Mutating a nanobody against a bacterial integron gene cassette protein

Starting nanobody: QVKLQESGGGLVQPGESLTLSCAVSVRISSFDFLGWYRQAPGKQREMVASILRDGTTFYLDSVKGRFTVSRDNTKNTVKLQMNSLKPEDTAIYYCNARKKSYLSEDHYWGQGTQVTVSS

Target, an integron gene cassette protein: MTTDPHIHVEQKVLEAGAAMRGVITSMLGRAVDAPSVVTTGCGIEVPYAMTSTRPESVTCLPCRQHAHREYLRFADQVERLSQNPVMPIDGDAVSKIRDLAKRFS

Here is the predicted structure of the unmutated complex.
Amino acid sequence: MTTDPHIHVEQKVLEAGAAMRGVITSMLGRAVDAPSVVTTGCGIEVPYAMTSTRPESVTCLPCRQHAHREYLRFADQVERLSQNPVMPIDGDAVSKIRDLAKRFS
Amino acid sequence: QVKLQESGGGLVQPGESLTLSCAVSVRISSFDFLGWYRQAPGKQREMVASILRDGTTFYLDSVKGRFTVSRDNTKNTVKLQMNSLKPEDTAIYYCNARKKSYLSEDHYWGQGTQVTVSS
Repeated sequence: MTTDPHIHVEQKVLEAGAAMRGVITSMLGRAVDAPSVVTTGCGIEVPYAMTSTRPESVTCLPCRQHAHREYLRFADQVERLSQNPVMPIDGDAVSKIRDLAKRFS
Repeated sequence: QVKLQESGGGLVQPGESLTLSCAVSVRISSFDFLGWYRQAPGKQREMVASILRDGTTFYLDSVKGRFTVSRDNTKNTVKLQMNSLKPEDTAIYYCNARKKSYLSEDHYWGQGTQVTVSS
């Protein structure tokens, strides 16, 4: 079976984002080394360098679909939280997440 | 700012060769990924060839054995040698460099260079 190389997303799309990793790094008080190999949205393991968080770089269609679904689901969660008047959610957060999901479609 | 500039594209006959070059304005040893994408009108962008920091290379199966990606850390260039060109190789070819850490992904593209193989 011939398999073309692709650029993938990490399986845990939301945890791969800079904001979450910034929180983790700040809590630890030191630099965290990047992983060498990661599990992708299509379920395989690849070198970290063969993944991207940027829609324009991701060529693996199952990974694009995975990221699309994960960001849409996340946007729905944030939208539900924003309906609680005690939760300070940025007014355009939901639309920004949905725009990112669209760029993976 | 990091700049990537492709050169070497053009119009050729089937079976001919071209060498694409990508001049990078900073030391290329700082990147985890150096490579070439291509996109033809109406088609999905493809990752044609890449070279990782450790020297590992990847090639699209349809170009394997015909194309060779290489880098010159001294001249800060990435090259794609394209032999035995076919009409199906017609596309805009883009140089791409990425630097990934745990916290960030820095991502750079050239403007593209057209390769046309007459049918």

The starting nanobody lays its CDR3 loop across the target from R21 to S57. CDR1 and CDR2 meet target P5, I7, A49 and M50, while framework residues rest near target E56 and S57. Numbering is sequential along each chain, not by an antibody scheme.

All structures and binding effects here come from computational prediction, not laboratory measurement. Each round mutates the parent, the best nanobody so far, and residues belong to the nanobody unless marked as the target's.

Round 1. Problem: Y102 packs against target R21 and V32, and L103 against target R21 and T25. Is the Y102W, L103Y variant predicted to outperform the parent? Solution: Yes, and it becomes the parent. W102 keeps the backbone hydrogen bond to target R21 and reaches target A34, P35 and Y48. Y103 hydrogen-bonds to target T25 and the V32 backbone. The larger rings probably cover this patch better, though neither mutation can be credited alone.

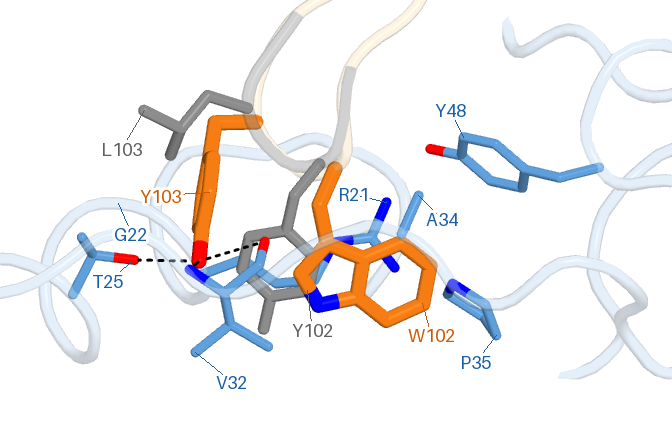
Y102W and L103Y near target R21, T25, V32 and Y48, with old side chains gray, new ones orange and target residues blue. Each close-up shows one of several predicted models, with close polar atoms joined by dashes; the text counts only contacts that most of the models share.

Round 2. Problem: S50 in CDR2 only grazes target M50. Is S50E a predicted upgrade? Solution: No, it's a downgrade, so the parent stays. E50 finds no stable partner and the nanobody shifts. A larger, charged side chain may be unwelcome beside that nonpolar methionine.

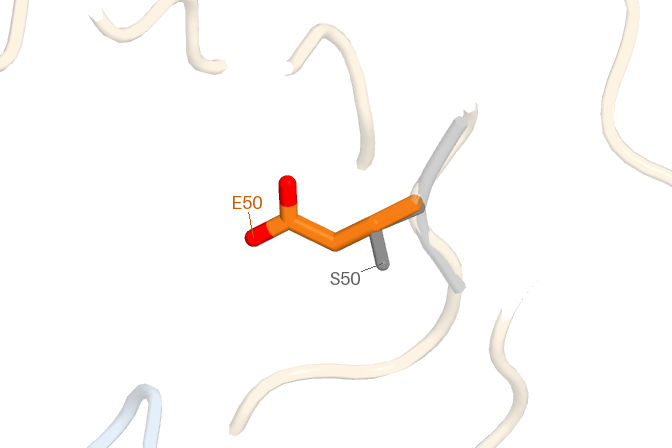
S50E, with the parent overlaid on the variant's pose.

Round 3. Problem: K100 packs against target Y48 and hydrogen-bonds to the target T51 backbone, while the S101 backbone bonds to target Y48. Are K100Y and S101W likely to reinforce the interaction? Solution: No, they likely undermine it badly and are dropped. The variant cannot be placed reliably. Adjacent bulky rings may crowd the loop, but either mutation could be responsible.

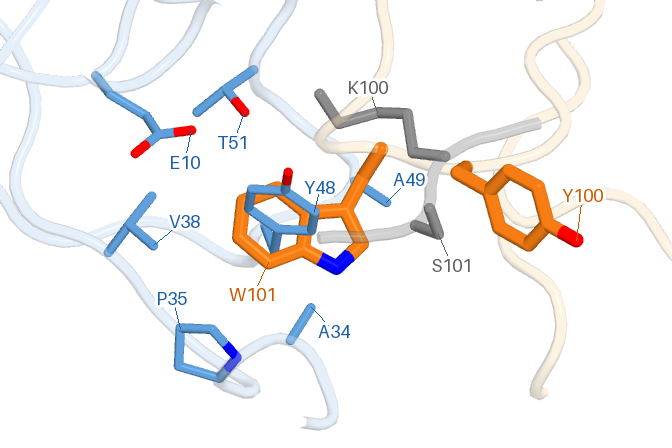
K100Y and S101W overlaid on the parent's pose, near target Y48, A49 and T51.

Round 4. Problem: W102 lies against target R21, A34, P35 and Y48. In which direction does W102E push predicted binding? Solution: Downward, so W102 stays. The ring's packing disappears, S101 and Y103 lose hydrogen bonds, and E102 sits near target D33. Lost nonpolar surface and repulsion between the acids probably both contribute.

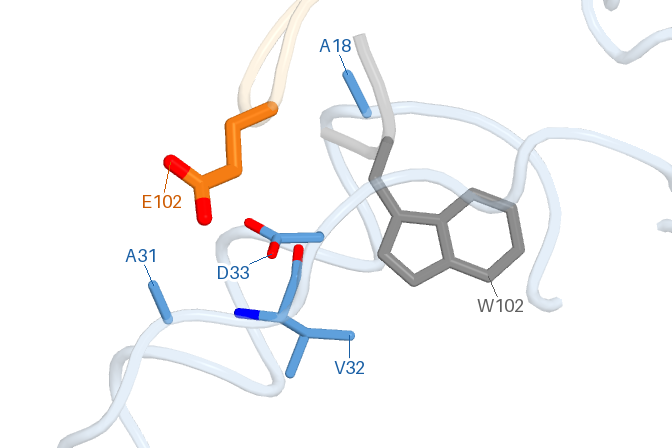
W102E near target A31, V32 and D33, with the parent overlaid on the variant's pose.

Round 5. Problem: F33 in CDR1 packs against target I7 and M50. Would F33E be expected to hurt the nanobody's grip? Solution: Yes, it would weaken it greatly, and it is rejected. The pose moves, and E33 merely brushes target I7. This greasy patch probably offers a carboxylate nothing in exchange for the water it must shed.

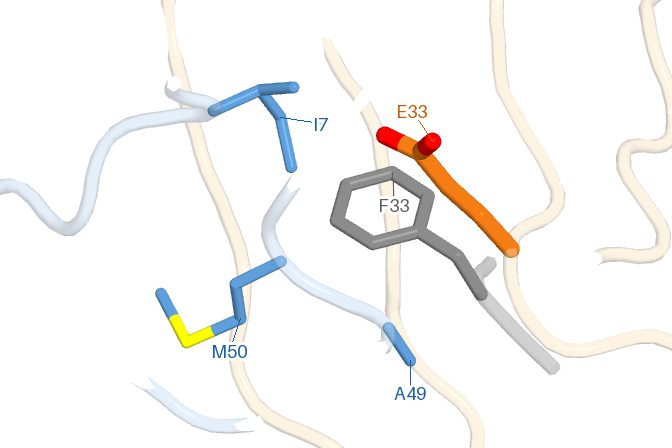
F33E beside target I7, A49 and M50.

Round 6. Problem: The parent still has F33 against target I7 and M50. For F33L, indicate the direction of any predicted change in binding. Solution: Upward, and this variant becomes the parent. L33 has no lasting target contact, but the nanobody resettles: Y37 packs against target E56 and trades a hydrogen bond to the target S57 backbone for one to its side chain, and Q44 meets target R103. A smaller nonpolar residue may permit better seating. However, S50E and F33E move Y37 similarly, so that change alone cannot explain the gain.

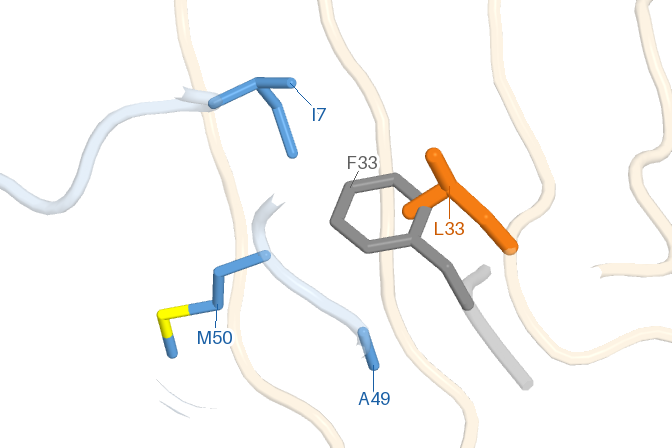
F33L beside target I7, A49 and M50.

Round 7. Problem: D32 skims target A49, and T56 packs against target P5. Is the D32T, T56S variant predicted to outperform the parent? Solution: No, it underperforms and is set aside. T32 still only skims A49, while S56 loses P5, perhaps for want of threonine's methyl group. The Y37 and Q44 contacts gained in round 6 also disappear. The blame cannot be divided between the mutations.

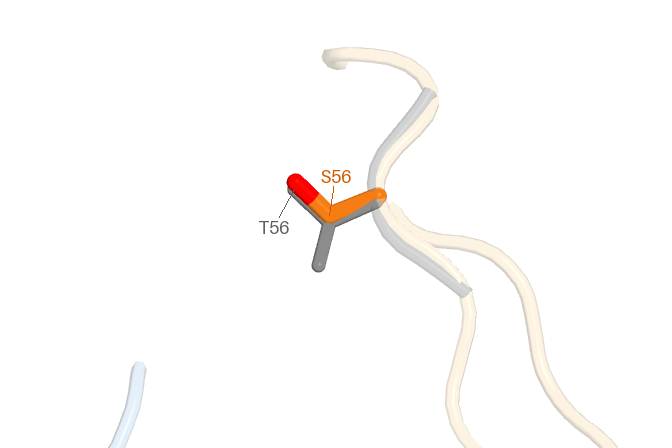
T56S, with the parent overlaid on the variant's pose.

Round 8. Problem: D32 has only its faint contact with target A49. Is D32N, which removes the charge, a predicted upgrade? Solution: No, it's a downgrade, and D32 stays. N32 and L33 now pack against target A49, but the pose shifts and the round 6 contacts are lost. Closer packing here may come at the framework's expense.

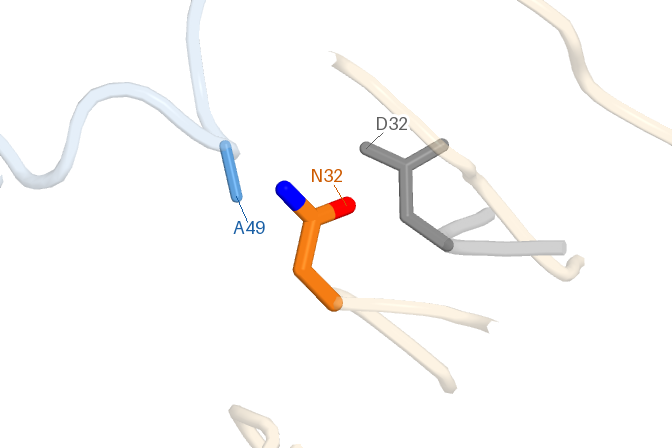
D32N beside target A49.

Round 9. Problem: L33 makes no consistent contact with the target. Is L33I likely to reinforce the interaction? Solution: No, it likely undermines it severely, so leucine remains. I33 reaches target A49, but the nanobody moves and again gives up the round 6 contacts. Isoleucine branches closer to the backbone, which suggests that shape matters here as well as hydrophobicity.

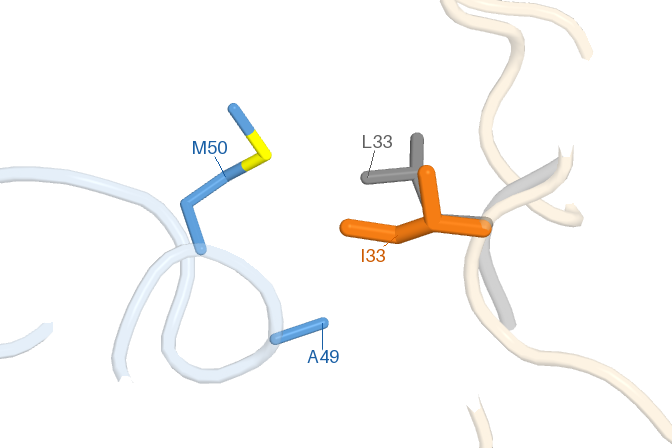
L33I near target A49 and M50, with the parent overlaid on the variant's pose.

Round 10. Problem: E105 hydrogen-bonds along target S52, T53 and R54, and H107 packs against that R54. In which direction do E105Y and H107Q push predicted binding? Solution: Steeply downward, and both are discarded. No dependable pose emerges. Tyrosine probably cannot reproduce the carboxylate's hydrogen bonds, although H107Q may contribute.

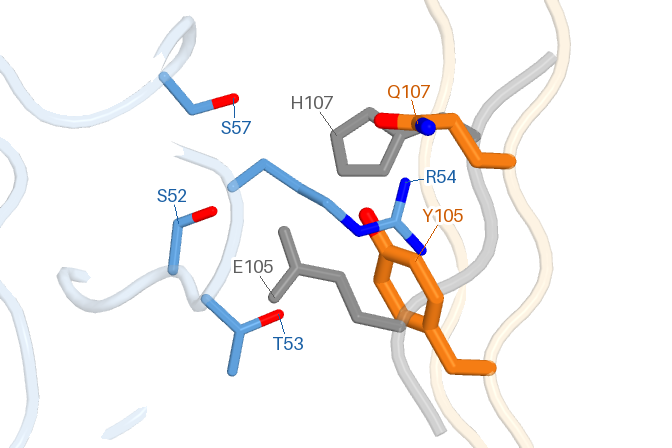
E105Y and H107Q overlaid on the parent's pose, near target S52, T53, R54 and S57.

Round 11. Problem: L52 touches target A49. Y103 packs against target R21, T25, A31 and V32 and hydrogen-bonds to that valine's backbone. Would L52I with Y103F be expected to hurt the grip? Solution: Yes, it would weaken it greatly, so the parent stands. I52 adds target P47, while F103, lacking a hydroxyl, loses target V32. The pose shifts and the round 6 contacts go. Either the missing hydroxyl or the altered branching could be the cause.

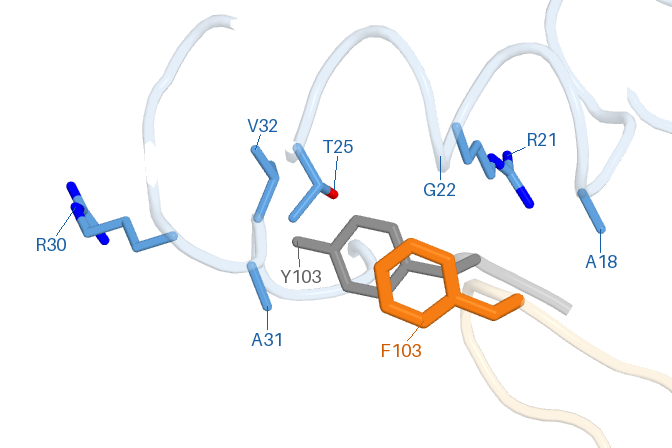
Y103F among target R21, G22, T25, A31 and V32.

Round 12. Problem: S101 bonds to target Y48 through its backbone, and Y103 spans target R21, T25, A31 and V32. For S101Y with Y103T, indicate the direction of any predicted change in binding. Solution: Sharply downward, and neither is kept. The variant has no trustworthy placement. Threonine is probably too short to replace the ring, though added bulk at 101 may also matter.

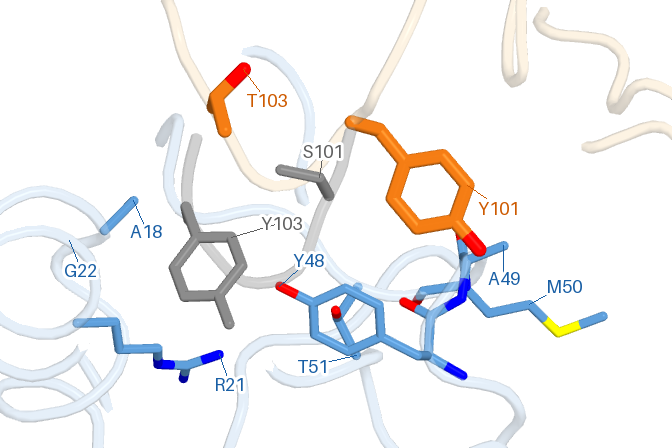
S101Y and Y103T overlaid on the parent's pose, near target R21, G22 and Y48.

Round 13. Problem: E105 hydrogen-bonds to target S52, T53 and R54. Is the E105D variant predicted to outperform the parent? Solution: No, it underperforms by a wide margin, so E105 stays. D105 preserves those bonds, but the pose shifts and the round 6 contacts vanish. The shorter side chain may hold on only by pulling the nanobody out of position.

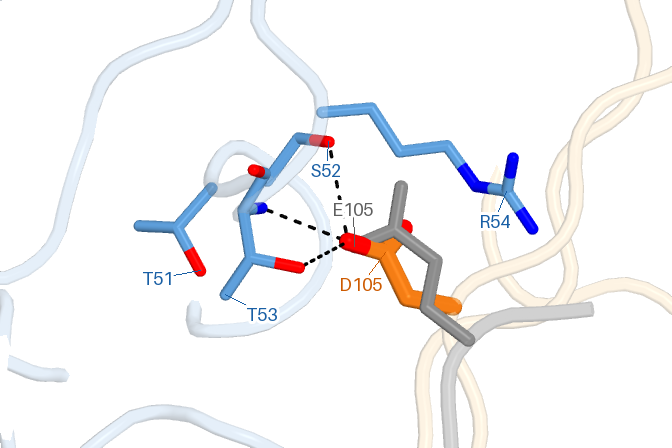
E105D beside target T51, S52, T53 and R54.

Round 14. Problem: T57 in CDR2 hardly reaches target P5. Is T57L a predicted upgrade? Solution: No, it's a sideways move and is not adopted. L57 is just as marginal a contact, suggesting that this side chain contributes little.

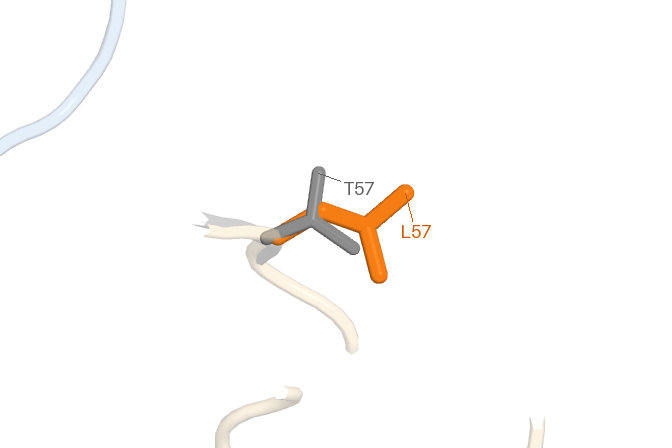
Close-up of T57L.

Round 15. Problem: S101 meets target Y48 through a backbone hydrogen bond. Is S101R likely to reinforce the interaction? Solution: No, it likely leaves it about as is, and the parent stays. R101 keeps the bond, which needs no particular side chain. W102 picks up target V32 as Y103 lets go of it, apparently an even trade.

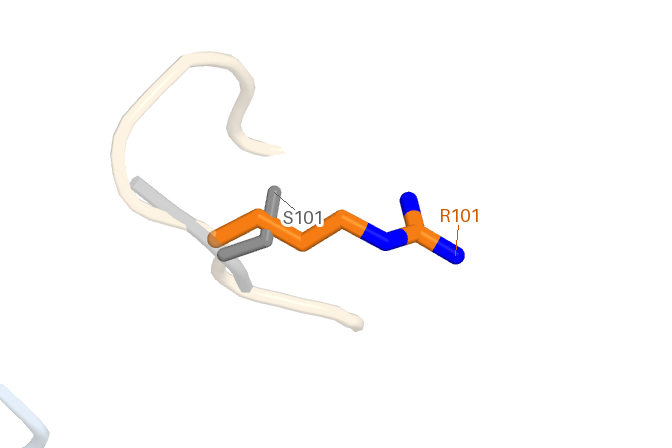
Close-up of S101R.

Round 16. Problem: E105 bonds along target S52 to R54, and D106 grazes that R54. In which direction do E105S and D106H push predicted binding? Solution: Far downward, so both are dropped. No convincing pose is found. Serine probably lacks glutamate's reach, and the pair also strips negative charge from beside a target arginine.

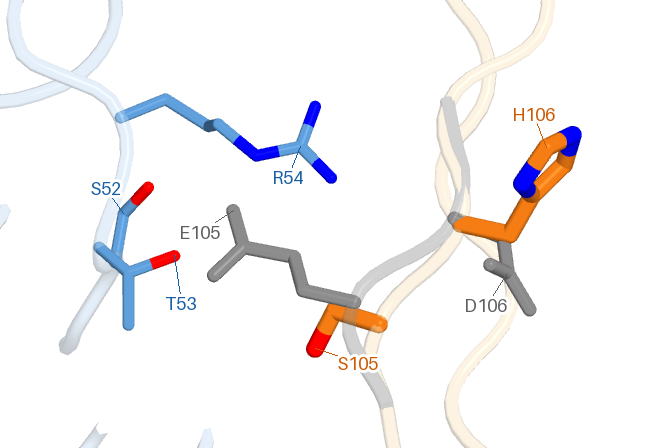
E105S and D106H overlaid on the parent's pose, near target S52, T53 and R54.

Round 17. Problem: S101 still has only its backbone bond to target Y48. Would S101L be expected to hurt the grip? Solution: No, binding should hold roughly steady, and serine is retained. The bond survives, and target V32 again passes from Y103 to W102. Since arginine and leucine are both tolerated, side-chain polarity seems unimportant here.

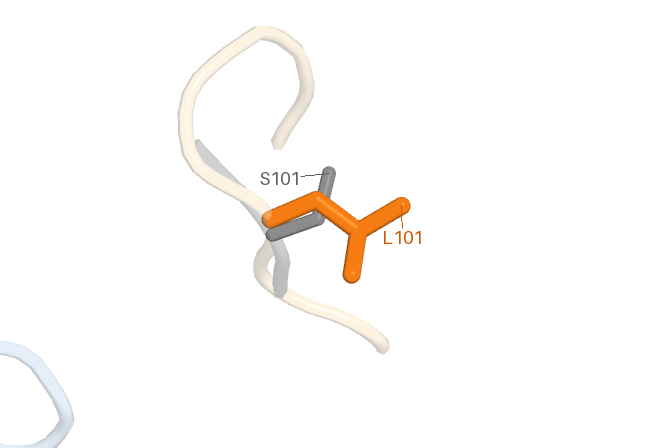
Close-up of S101L.

Round 18. Problem: T57 brushes target P5, and the S101 backbone bonds to target Y48. For T57Y with S101W, indicate the direction of any predicted change in binding. Solution: Strongly downward, and the parent is unchanged. Both contacts persist, but W102 loses its hydrogen bond to target R21, and Y103 loses target T25 and its bond to target V32. A large ring at 101 may disturb its neighbors, though T57Y cannot be excluded.

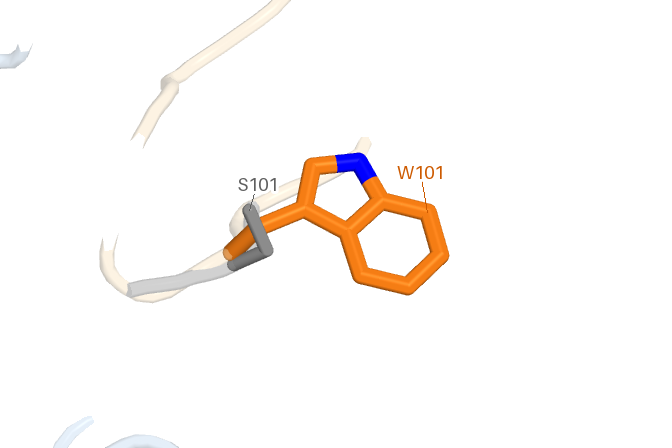
Close-up of S101W.

Round 19. Problem: Y103 covers target R21, T25, A31 and V32, and E105 bonds along target S52 to R54. Is the Y103K, E105Q variant predicted to outperform the parent? Solution: No, it falls far short and is rejected. Its position on the target is uncertain. Lysine replaces a ring with positive charge near target R21, and glutamine neutralizes the carboxylate. Either could loosen CDR3.

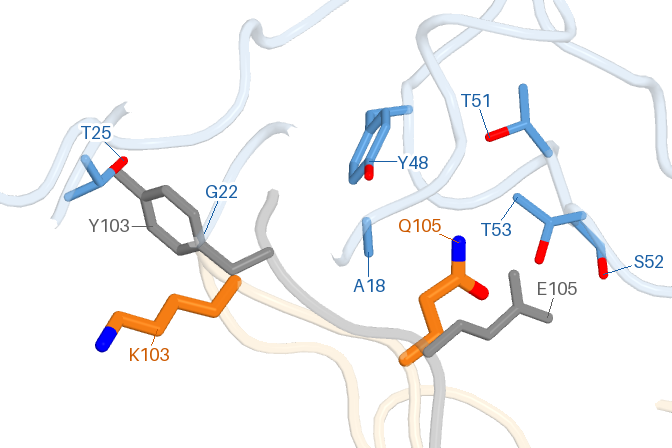
Y103K and E105Q overlaid on the parent's pose, near target T25, S52 and T53.

The best design is the round 6 variant, carrying F33L, Y102W and L103Y. It is predicted to bind far better than the start, with a confidently modelled interface.

Final nanobody: QVKLQESGGGLVQPGESLTLSCAVSVRISSFDLLGWYRQAPGKQREMVASILRDGTTFYLDSVKGRFTVSRDNTKNTVKLQMNSLKPEDTAIYYCNARKKSWYSEDHYWGQGTQVTVSS

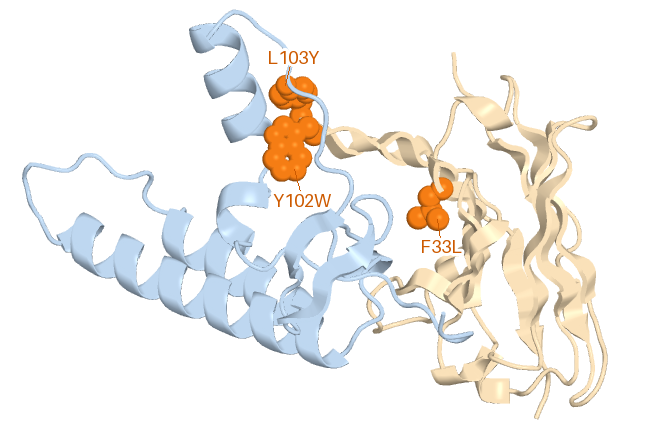
The final complex, with the target pale blue, the nanobody pale orange and the mutated side chains as orange spheres.

For this target, the predictions favor an interface led by CDR3. Large aromatics, W102 and Y103, cover the patch from target R21 and T25 to P35 and Y48. E105 hydrogen-bonds along target S52 to R54, where even aspartate is a poor substitute. Position 101 contributes its backbone and accepts serine, arginine or leucine.

Outside that loop, leucine is the best residue tried at 33, and D32 is best left alone. In the favored pose, F58 covers target P5, H6, I7 and M50, Y37 meets target E56 and S57, and R45 and K64 form salt bridges with target E56 and D4, respectively, although these residues are never mutated.

The predictions argue against glutamate at 33, 50 or 102, isoleucine at 33, and replacing E105. Aromatics at 101 and substitutes for Y103 also fare badly, but are only tested alongside other mutations. A new local contact appears to be worth little if it unseats the rest of the nanobody.